Substitutions in an antibody Fv against ribosomal protein uS15

The target is small ribosomal subunit protein uS15 from Orientia tsutsugamushi: MSITVERKKALISEYADLEKNTGSVEVQCAILTERIINLTQHCKINFKDFHSKRGLLMLVSSRRKLLSYLKKKDLNRYTQLINRLGLRK

The starting binder is an antibody Fv: VH: QVQLVQSGAEVKKPGSSVKVSCKASGGSSTFTEDSWVRQAPGQGLEYLGYIFDFADLIRYNQKFKGRVTITADKSTSTAYMELSSLRSEDTAVYYCAREEMPSESDDYNEYWGQGTMVTVSS VL: DVVMTQSPLSLPVTLGQPASISCRSSQSLVNSDGYNVLYWFQQRPGQSPRRLIYKASSRASGVPDRFSGSGSGTDFTLKISRVEAEDVGVYYCMQFKYFPYTFGQGTKLEIK

Predicted complex (target, then binder):
């Protein structure tokens, strides 16, 4: 599930550390979370679309890898990020 | 097939907290979303928040501004909703609901608990 | 928050006659796939809500075919072709395109 250019820019602005870290783990996780939310909604109303269910699994796995990396490298940033995104520990 | 059974009615004082449980029996889907909805006496339905364990998501209606906490315990198949700093307007029946993402052979399933009356009075 | 407005709020109907309930949203509920992100629920007296319609027009499993949903964008309708005694209760539309998810005020259906 895609997101708009405007929404992506807003997520970058909100989650980038200061003005220049658009590719940070926080930004990537925020974009993935938005895509996961949108794809979940799609699956609820198109519940026989099993390609989208597979896509949802892939997005969740990608976010888990990034979060696992961040948790190992900087627990403080990890804790703040999951709270901001509404994610379970 | 799936049954959601909620904890019993509670009478609470303003300023206190309540924790409502919702136990699921039957079913084994890994793609479940558990929601909490309330209904004040004689009033309509109001959405509190949800937990979608597969996607590690927990979302809360900002109207409650940090007063709501939703958790789940997989070992007991029980979800919980805690509402803190209770006010008289929090008097309501609180429902848990579960939506299950289907496998190829199933329809989208929805289940509701029986409701838990929470009365907040001085 | 997306405001969901139902009319009428009270709907007395003669047994066997049709009933129609309107729901209007303050924002379009059409998602990028062209589907409406809207449920209809029934709540019988003393019971928990039960989903009747998903995707604005598709009946949930086990829902009698006398229930039908229609509409798109901001305007939606639930129809009951022939009201039966078991249809007494309150009917809600709910949007889940935007969080927080929101319900209409409810329409109380009663037999005259």
């Amino acid at each position: 599930m895609s997101i708009t250019v405007e929404r992506k820019k807003a997520l970058i602005s909100e989650y980038a550390d200061l003005e220049k870290n658009t590719g940070s783990v926080e930004v990537q996780c925020a974009i993935l979370t938005e895509r996961i939310i949108n794809l979940t909604q799609h699956c609820k109303i198109n519940f026989k679309d099993f390609h989208s269910k597979r896509g949802l699994l892939m997005l969740v796995s990608s976010r888990r890898k990034l979060l696992s990396y961040l948790k190992k490298k900087d627990l403080n940033r990890y804790t703040q990020l999951i709270n901001r995104l509404g994610l379970r520990k | 097939q799936v049954q959601l059974v909620q904890s019993g009615a509670e009478v609470k004082k303003p300023g206190s907290s309540v924790k409502v449980s919702c136990k699921a029996s039957g079913g084994s889907s890994t793609f479940t979303e558990d929601s909490w909805v309330r209904q004040a006496p004689g009033q309509g339905l109001e959405y509190l928040g949800y937990i979608f364990d597969f996607a590690d998501l927990i979302r809360y209606n900002q109207k409650f501004k940090g007063r709501v906490t939703i958790t789940a315990d997989k070992s007991t198949s029980t979800a919980y909703m805690e509402l803190s700093s209770l006010r008289s307007e929090d008097t309501a029946v609180y429902y848990c609901a579960r939506e299950e993402m289907p496998s190829e052979s199933d329809d989208y399933n929805e289940y509701w608990g029986q409701g838990t009356m929470v009365t907040v009075s001085s | 928050d997306v405001v969901m407005t139902q009319s009428p709020l009270s709907l007395p109907v003669t047994l066997g006659q049709p009933a129609s309930i309107s729901c209007r949203s303050s924002q379009s509920l059409v998602n990028s796939d062209g589907y409406n992100v809207l449920y209809w629920f029934q709540q019988r007296p003393g019971q928990s809500p039960r989903r009747l319609i998903y995707k604005a027009s598709s009946r949930a499993s086990g829902v009698p075919d006398r229930f039908s949903g229609s509409g798109s964008g901001t305007d939606f309708t639930l129809k009951i072709s022939r009201v039966e005694a078991e249809d007494v209760g309150v009917y809600y539309c709910m949007q889940f395109k935007y969080f927080p998810y929101t319900f209409g005020q409810g329409t109380k259906l009663e037999i005259k």

Numbering runs sequentially along each chain, with no antibody scheme. All structures and binding effects here are model predictions, and experiments might show something different.

The site is largely helical and rich in basic residues. In the starting model, target K44 forms salt bridges with heavy-chain E33 and E99. Heavy-chain CDR-H2 lies across target I37, T40, L56 and V60 and reaches R64 and R88, while CDR-H3 meets target C43, F47 and K53. The light chain covers target Q41, H42, I45 and N46. Each step is compared with the best design so far, which we call the reference.

The first step pairs heavy-chain D56E and R59E. D56 has a salt bridge to target R64 and a backbone hydrogen bond to R88, and R59 rests against target I37. The pair comes out far behind in the prediction and is dropped. E56 keeps both interactions, but E59 has no steady contact, and heavy-chain F54 loses its hold on target V60 and R64. The CDR-H2 fit seems disturbed, though we cannot assign that to either substitution alone.

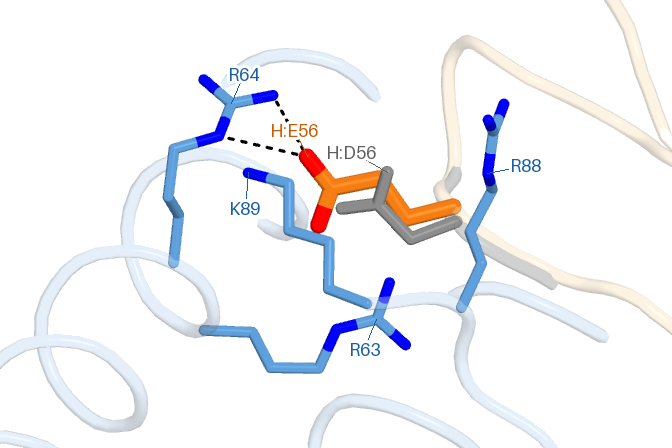
Heavy-chain D56E, with the old side chain gray, the new one orange, and target R63, R64, R88 and K89 blue. Dashes in these pictures mark polar contacts in a single prediction; the text counts only contacts that most of the models share.

Next is heavy-chain M101L, where methionine packs against target C43. The prediction is essentially unchanged, so methionine stays. Leucine touches the same cysteine, suggesting that either hydrophobic side chain can do this job.

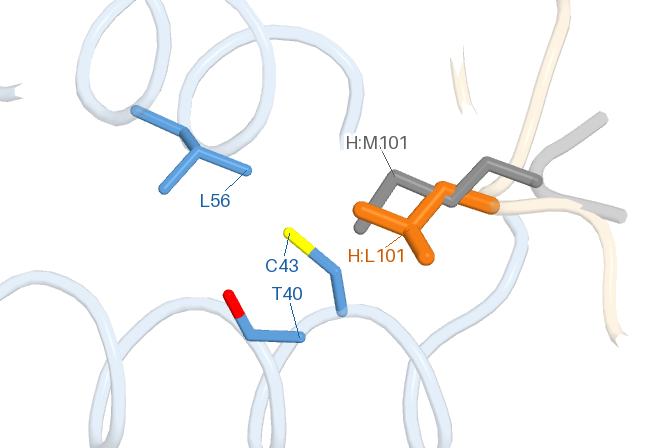
Heavy-chain M101L beside target T40, C43 and L56.

Heavy-chain E99D shortens one of the acids paired with target K44. It comes out level with the reference and is set aside. Aspartate still makes the salt bridge, perhaps because the flexible lysine accommodates its shorter reach.

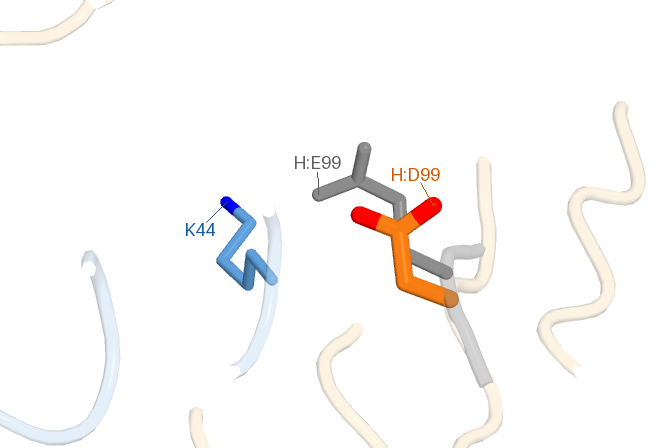
Heavy-chain E99D with target K44.

Heavy-chain S103L and E104Y come together. The serine only grazes target F50 and K53, and the glutamate hardly reaches F50. This design comes out ahead in the prediction and becomes the reference. L103 now lies against target K53 and Y104 against F50, with new hydrogen bonds from the heavy-chain S105 backbone to target K53 and from light-chain K55 to target N46. Covering a phenyl ring and a lysine's aliphatic stem probably explains the pair's gain.

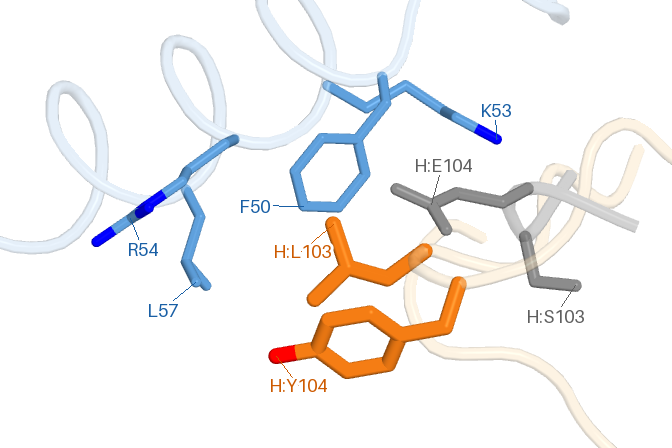
Heavy-chain S103L and E104Y near target F50, K53, R54 and L57, with the old binder overlaid on the new pose.

Light-chain V37Y enlarges a residue that touches target Q41. The prediction puts it ahead, and it is carried forward. Tyrosine spans target Q41 and I45, while light-chain Y54 also reaches I45 and light-chain Y101 hydrogen-bonds to Q41. The ring likely fills space that valine leaves open.

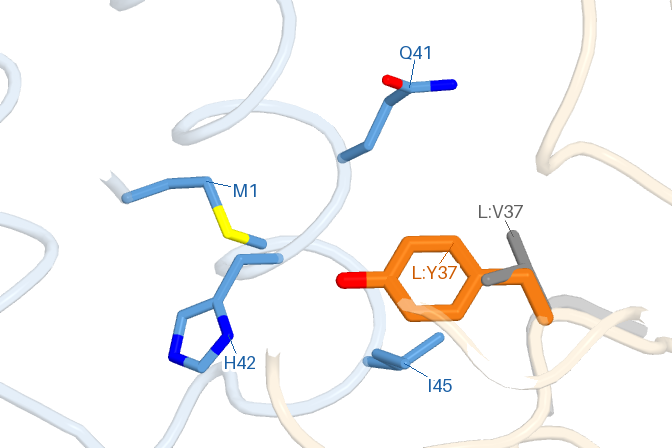
Light-chain V37Y among target M1, Q41, H42 and I45.

The following step combines heavy-chain M101V with light-chain Y35T. Here the methionine contacts target C43 and F47, and the tyrosine target I45 and N46. The result is about even, and neither is kept. V101 meets target K44, F47 and K53, whereas T35 retains only I45 and light-chain D33 lets go of target M1 and H42. Gains and losses may cancel.

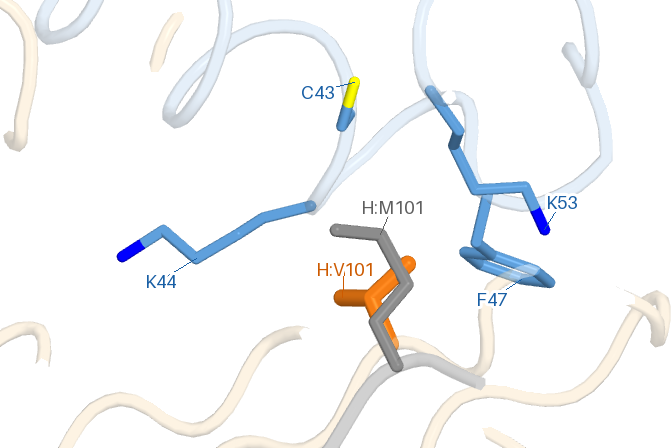
Heavy-chain M101V with target C43, K44, F47 and K53.

Light-chain K55A and F96R replace two residues packed against target I45. K55 also hydrogen-bonds to target N46 and the I45 backbone, and the F96 backbone bonds to target Q41. The pair finishes level in the prediction, leaving the reference in place. A55 still touches I45, and R96 keeps the backbone bond but puts positive charge near target K44. A new bond from light-chain Y35 to target N46 may help compensate.

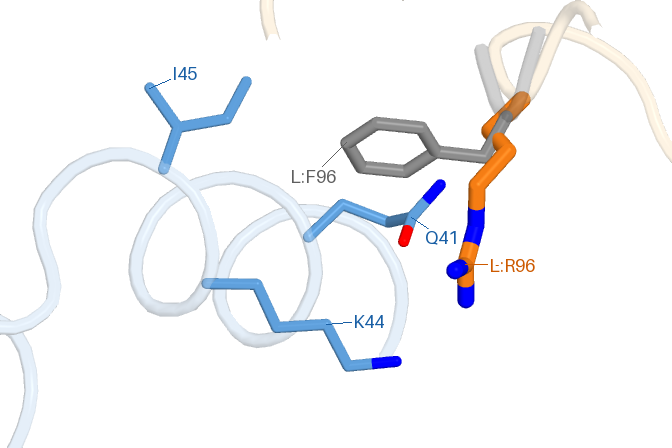
Light-chain F96R near target Q41, K44 and I45.

Heavy-chain M101L returns, now with heavy-chain Y108D. M101 sits against target C43 and F47, and Y108 against K44 and F47. This variant comes out behind and is discarded. L101 touches only K44 and D108 only F47, and heavy-chain F31 and L103 lose packing too. Since M101L alone is neutral in the earlier background, loss of the ring at 108 is the likelier cause.

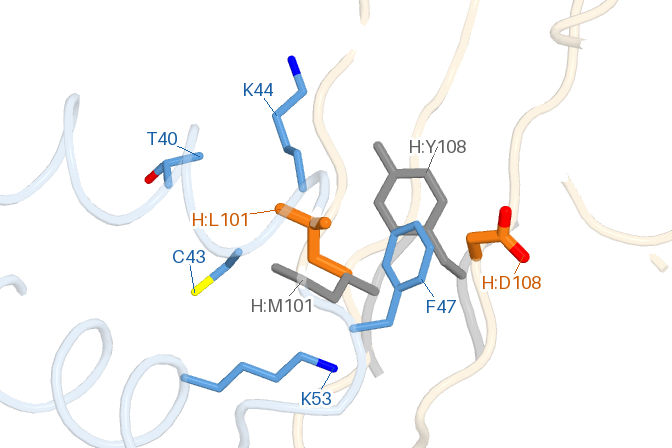
Heavy-chain M101L and Y108D with target T40, C43, K44, F47 and K53.

Light-chain K55Y revisits the lysine that bonds to target I45 and N46. It falls behind in the prediction, so lysine stays. Tyrosine touches I45 without either hydrogen bond. Alanine also lacks those bonds in a pair that comes out level, so the trouble may be the ring's bulk or the absence of a compensating bond.

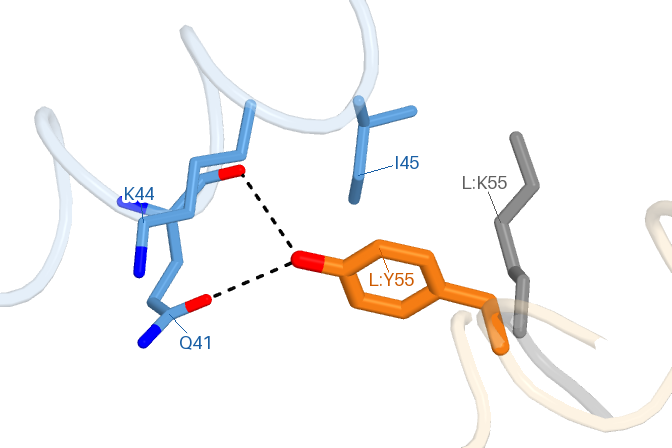
Light-chain K55Y near target Q41, K44 and I45, with the old binder overlaid on the new pose.

In CDR-H2, heavy-chain F52I and L57I change residues that contact target T40 and L56, and target I37, respectively. Together they come out ahead in the prediction, and both join the reference. I52 keeps T40, heavy-chain F54 takes over target L56, and I57 reaches target T33, I36, I37 and L87. The branched isoleucine seems to fit this largely nonpolar patch, although the two substitutions are never tested apart.

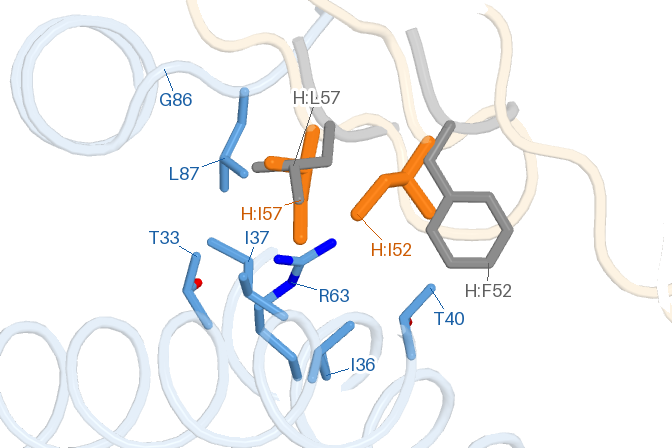
Heavy-chain F52I and L57I with target residues including T33, I36, I37, T40 and L87.

Heavy-chain D106Q removes the charge from a residue lying against target K48. The predicted outcome hardly moves, and aspartate is retained. Glutamine makes the same contact, so the charge appears to matter little here.

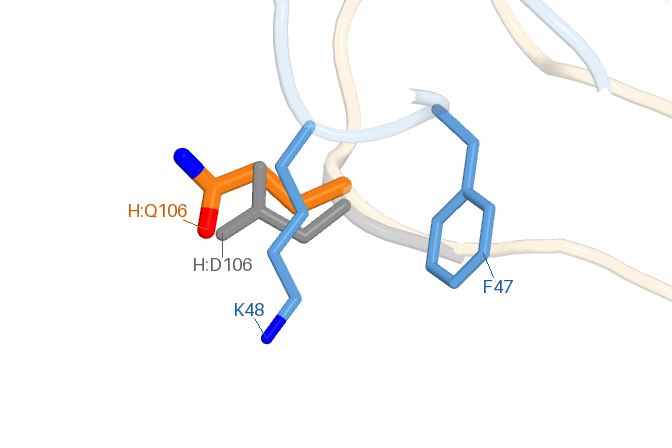
Heavy-chain D106Q beside target F47 and K48.

Light-chain K55N and K97Y alter the lysine bonded to target I45 and N46 and another with no stable target contact. They come out even with the reference and are not adopted. N55 keeps only the I45 packing, and Y97 merely brushes target Q41. As in the step with alanine, light-chain Y35 picks up a bond to target N46, possibly covering the loss.

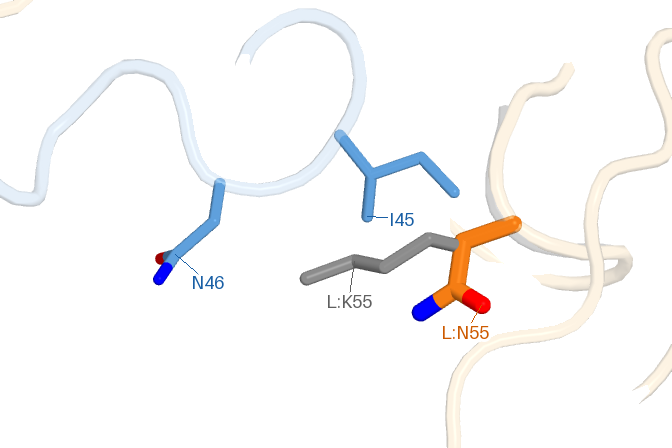
Light-chain K55N with target I45 and N46.

Heavy-chain Y108H puts a smaller ring where tyrosine meets target K44 and F47. The prediction is roughly a tie, and tyrosine remains. Histidine keeps both contacts and bonds to the K44 backbone, but heavy-chain E99 loses its salt bridge, which may offset that addition.

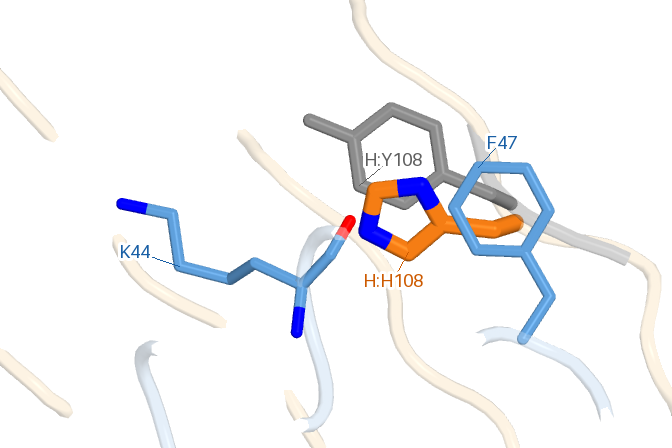
Heavy-chain Y108H against target K44 and F47.

Heavy-chain Y108F takes the hydroxyl off that same tyrosine, while light-chain S32N changes a residue just within reach of target M1. This pair comes out level, with no change of reference. F108 still covers target K44 and F47, and N32 settles against M1. The ring at 108 seems to count for more than its hydroxyl.

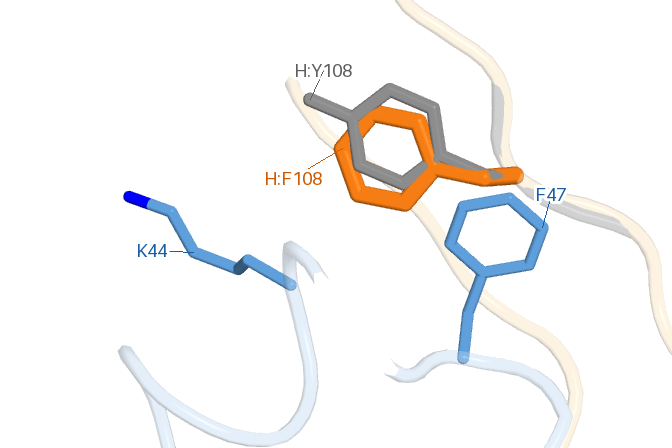
Heavy-chain Y108F against target K44 and F47.

Heavy-chain L103M is paired with light-chain Y37F. The leucine now contacts target F50, K53 and L57, and the tyrosine target Q41 and I45. The design is neither ahead nor behind in the prediction, so the reference stands. M103 adds target R54 and F37 preserves both contacts, consistent with nonpolar bulk being what these positions supply.

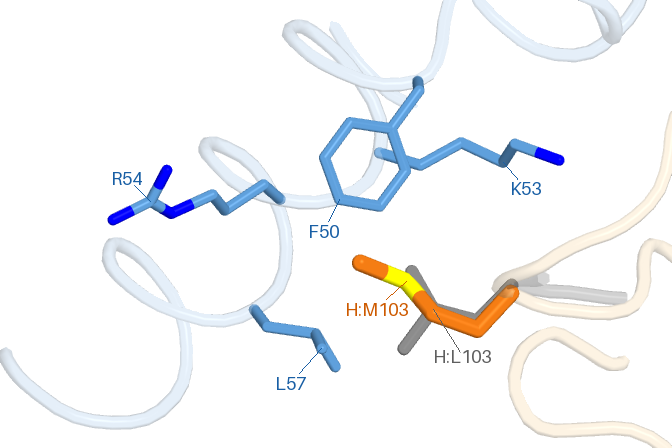
Heavy-chain L103M among target F50, K53, R54 and L57.

The best design carries heavy-chain F52I, L57I, S103L and E104Y with light-chain V37Y. It comes out far ahead of the start in the prediction, with a confidently modelled interface.

Its sequence is: VH: QVQLVQSGAEVKKPGSSVKVSCKASGGSSTFTEDSWVRQAPGQGLEYLGYIIDFADIIRYNQKFKGRVTITADKSTSTAYMELSSLRSEDTAVYYCAREEMPLYSDDYNEYWGQGTMVTVSS VL: DVVMTQSPLSLPVTLGQPASISCRSSQSLVNSDGYNYLYWFQQRPGQSPRRLIYKASSRASGVPDRFSGSGSGTDFTLKISRVEAEDVGVYYCMQFKYFPYTFGQGTKLEIK

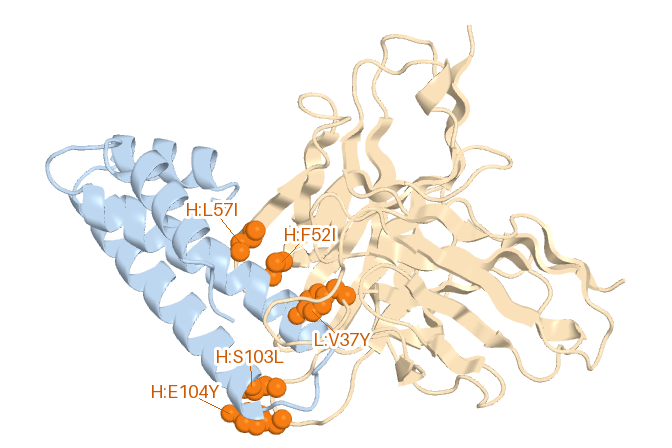
The final complex, with the target pale blue, the binder pale orange and the substituted side chains as orange spheres.

For this target, the predictions favor fuller nonpolar packing around existing charge pairs. That means isoleucines at heavy-chain 52 and 57 against target T40 and the I36, I37 and L87 patch, leucine or methionine at heavy-chain 103 with tyrosine at 104 over target F50 and K53, and an aromatic at light-chain 37 across target Q41 and I45. Heavy-chain 108 suits a ring against target K44 and F47, while heavy-chain 101 tolerates several aliphatic side chains. The favored design also keeps acids at heavy-chain 33 and 99 for target K44, and at heavy-chain 53 and 56 for target R88.

Basic as the site is, the steps that add acid come out behind. The predictions argue against aspartate at heavy-chain 108, at least alongside M101L, against the heavy-chain D56E and R59E pair, and against tyrosine at light-chain 55.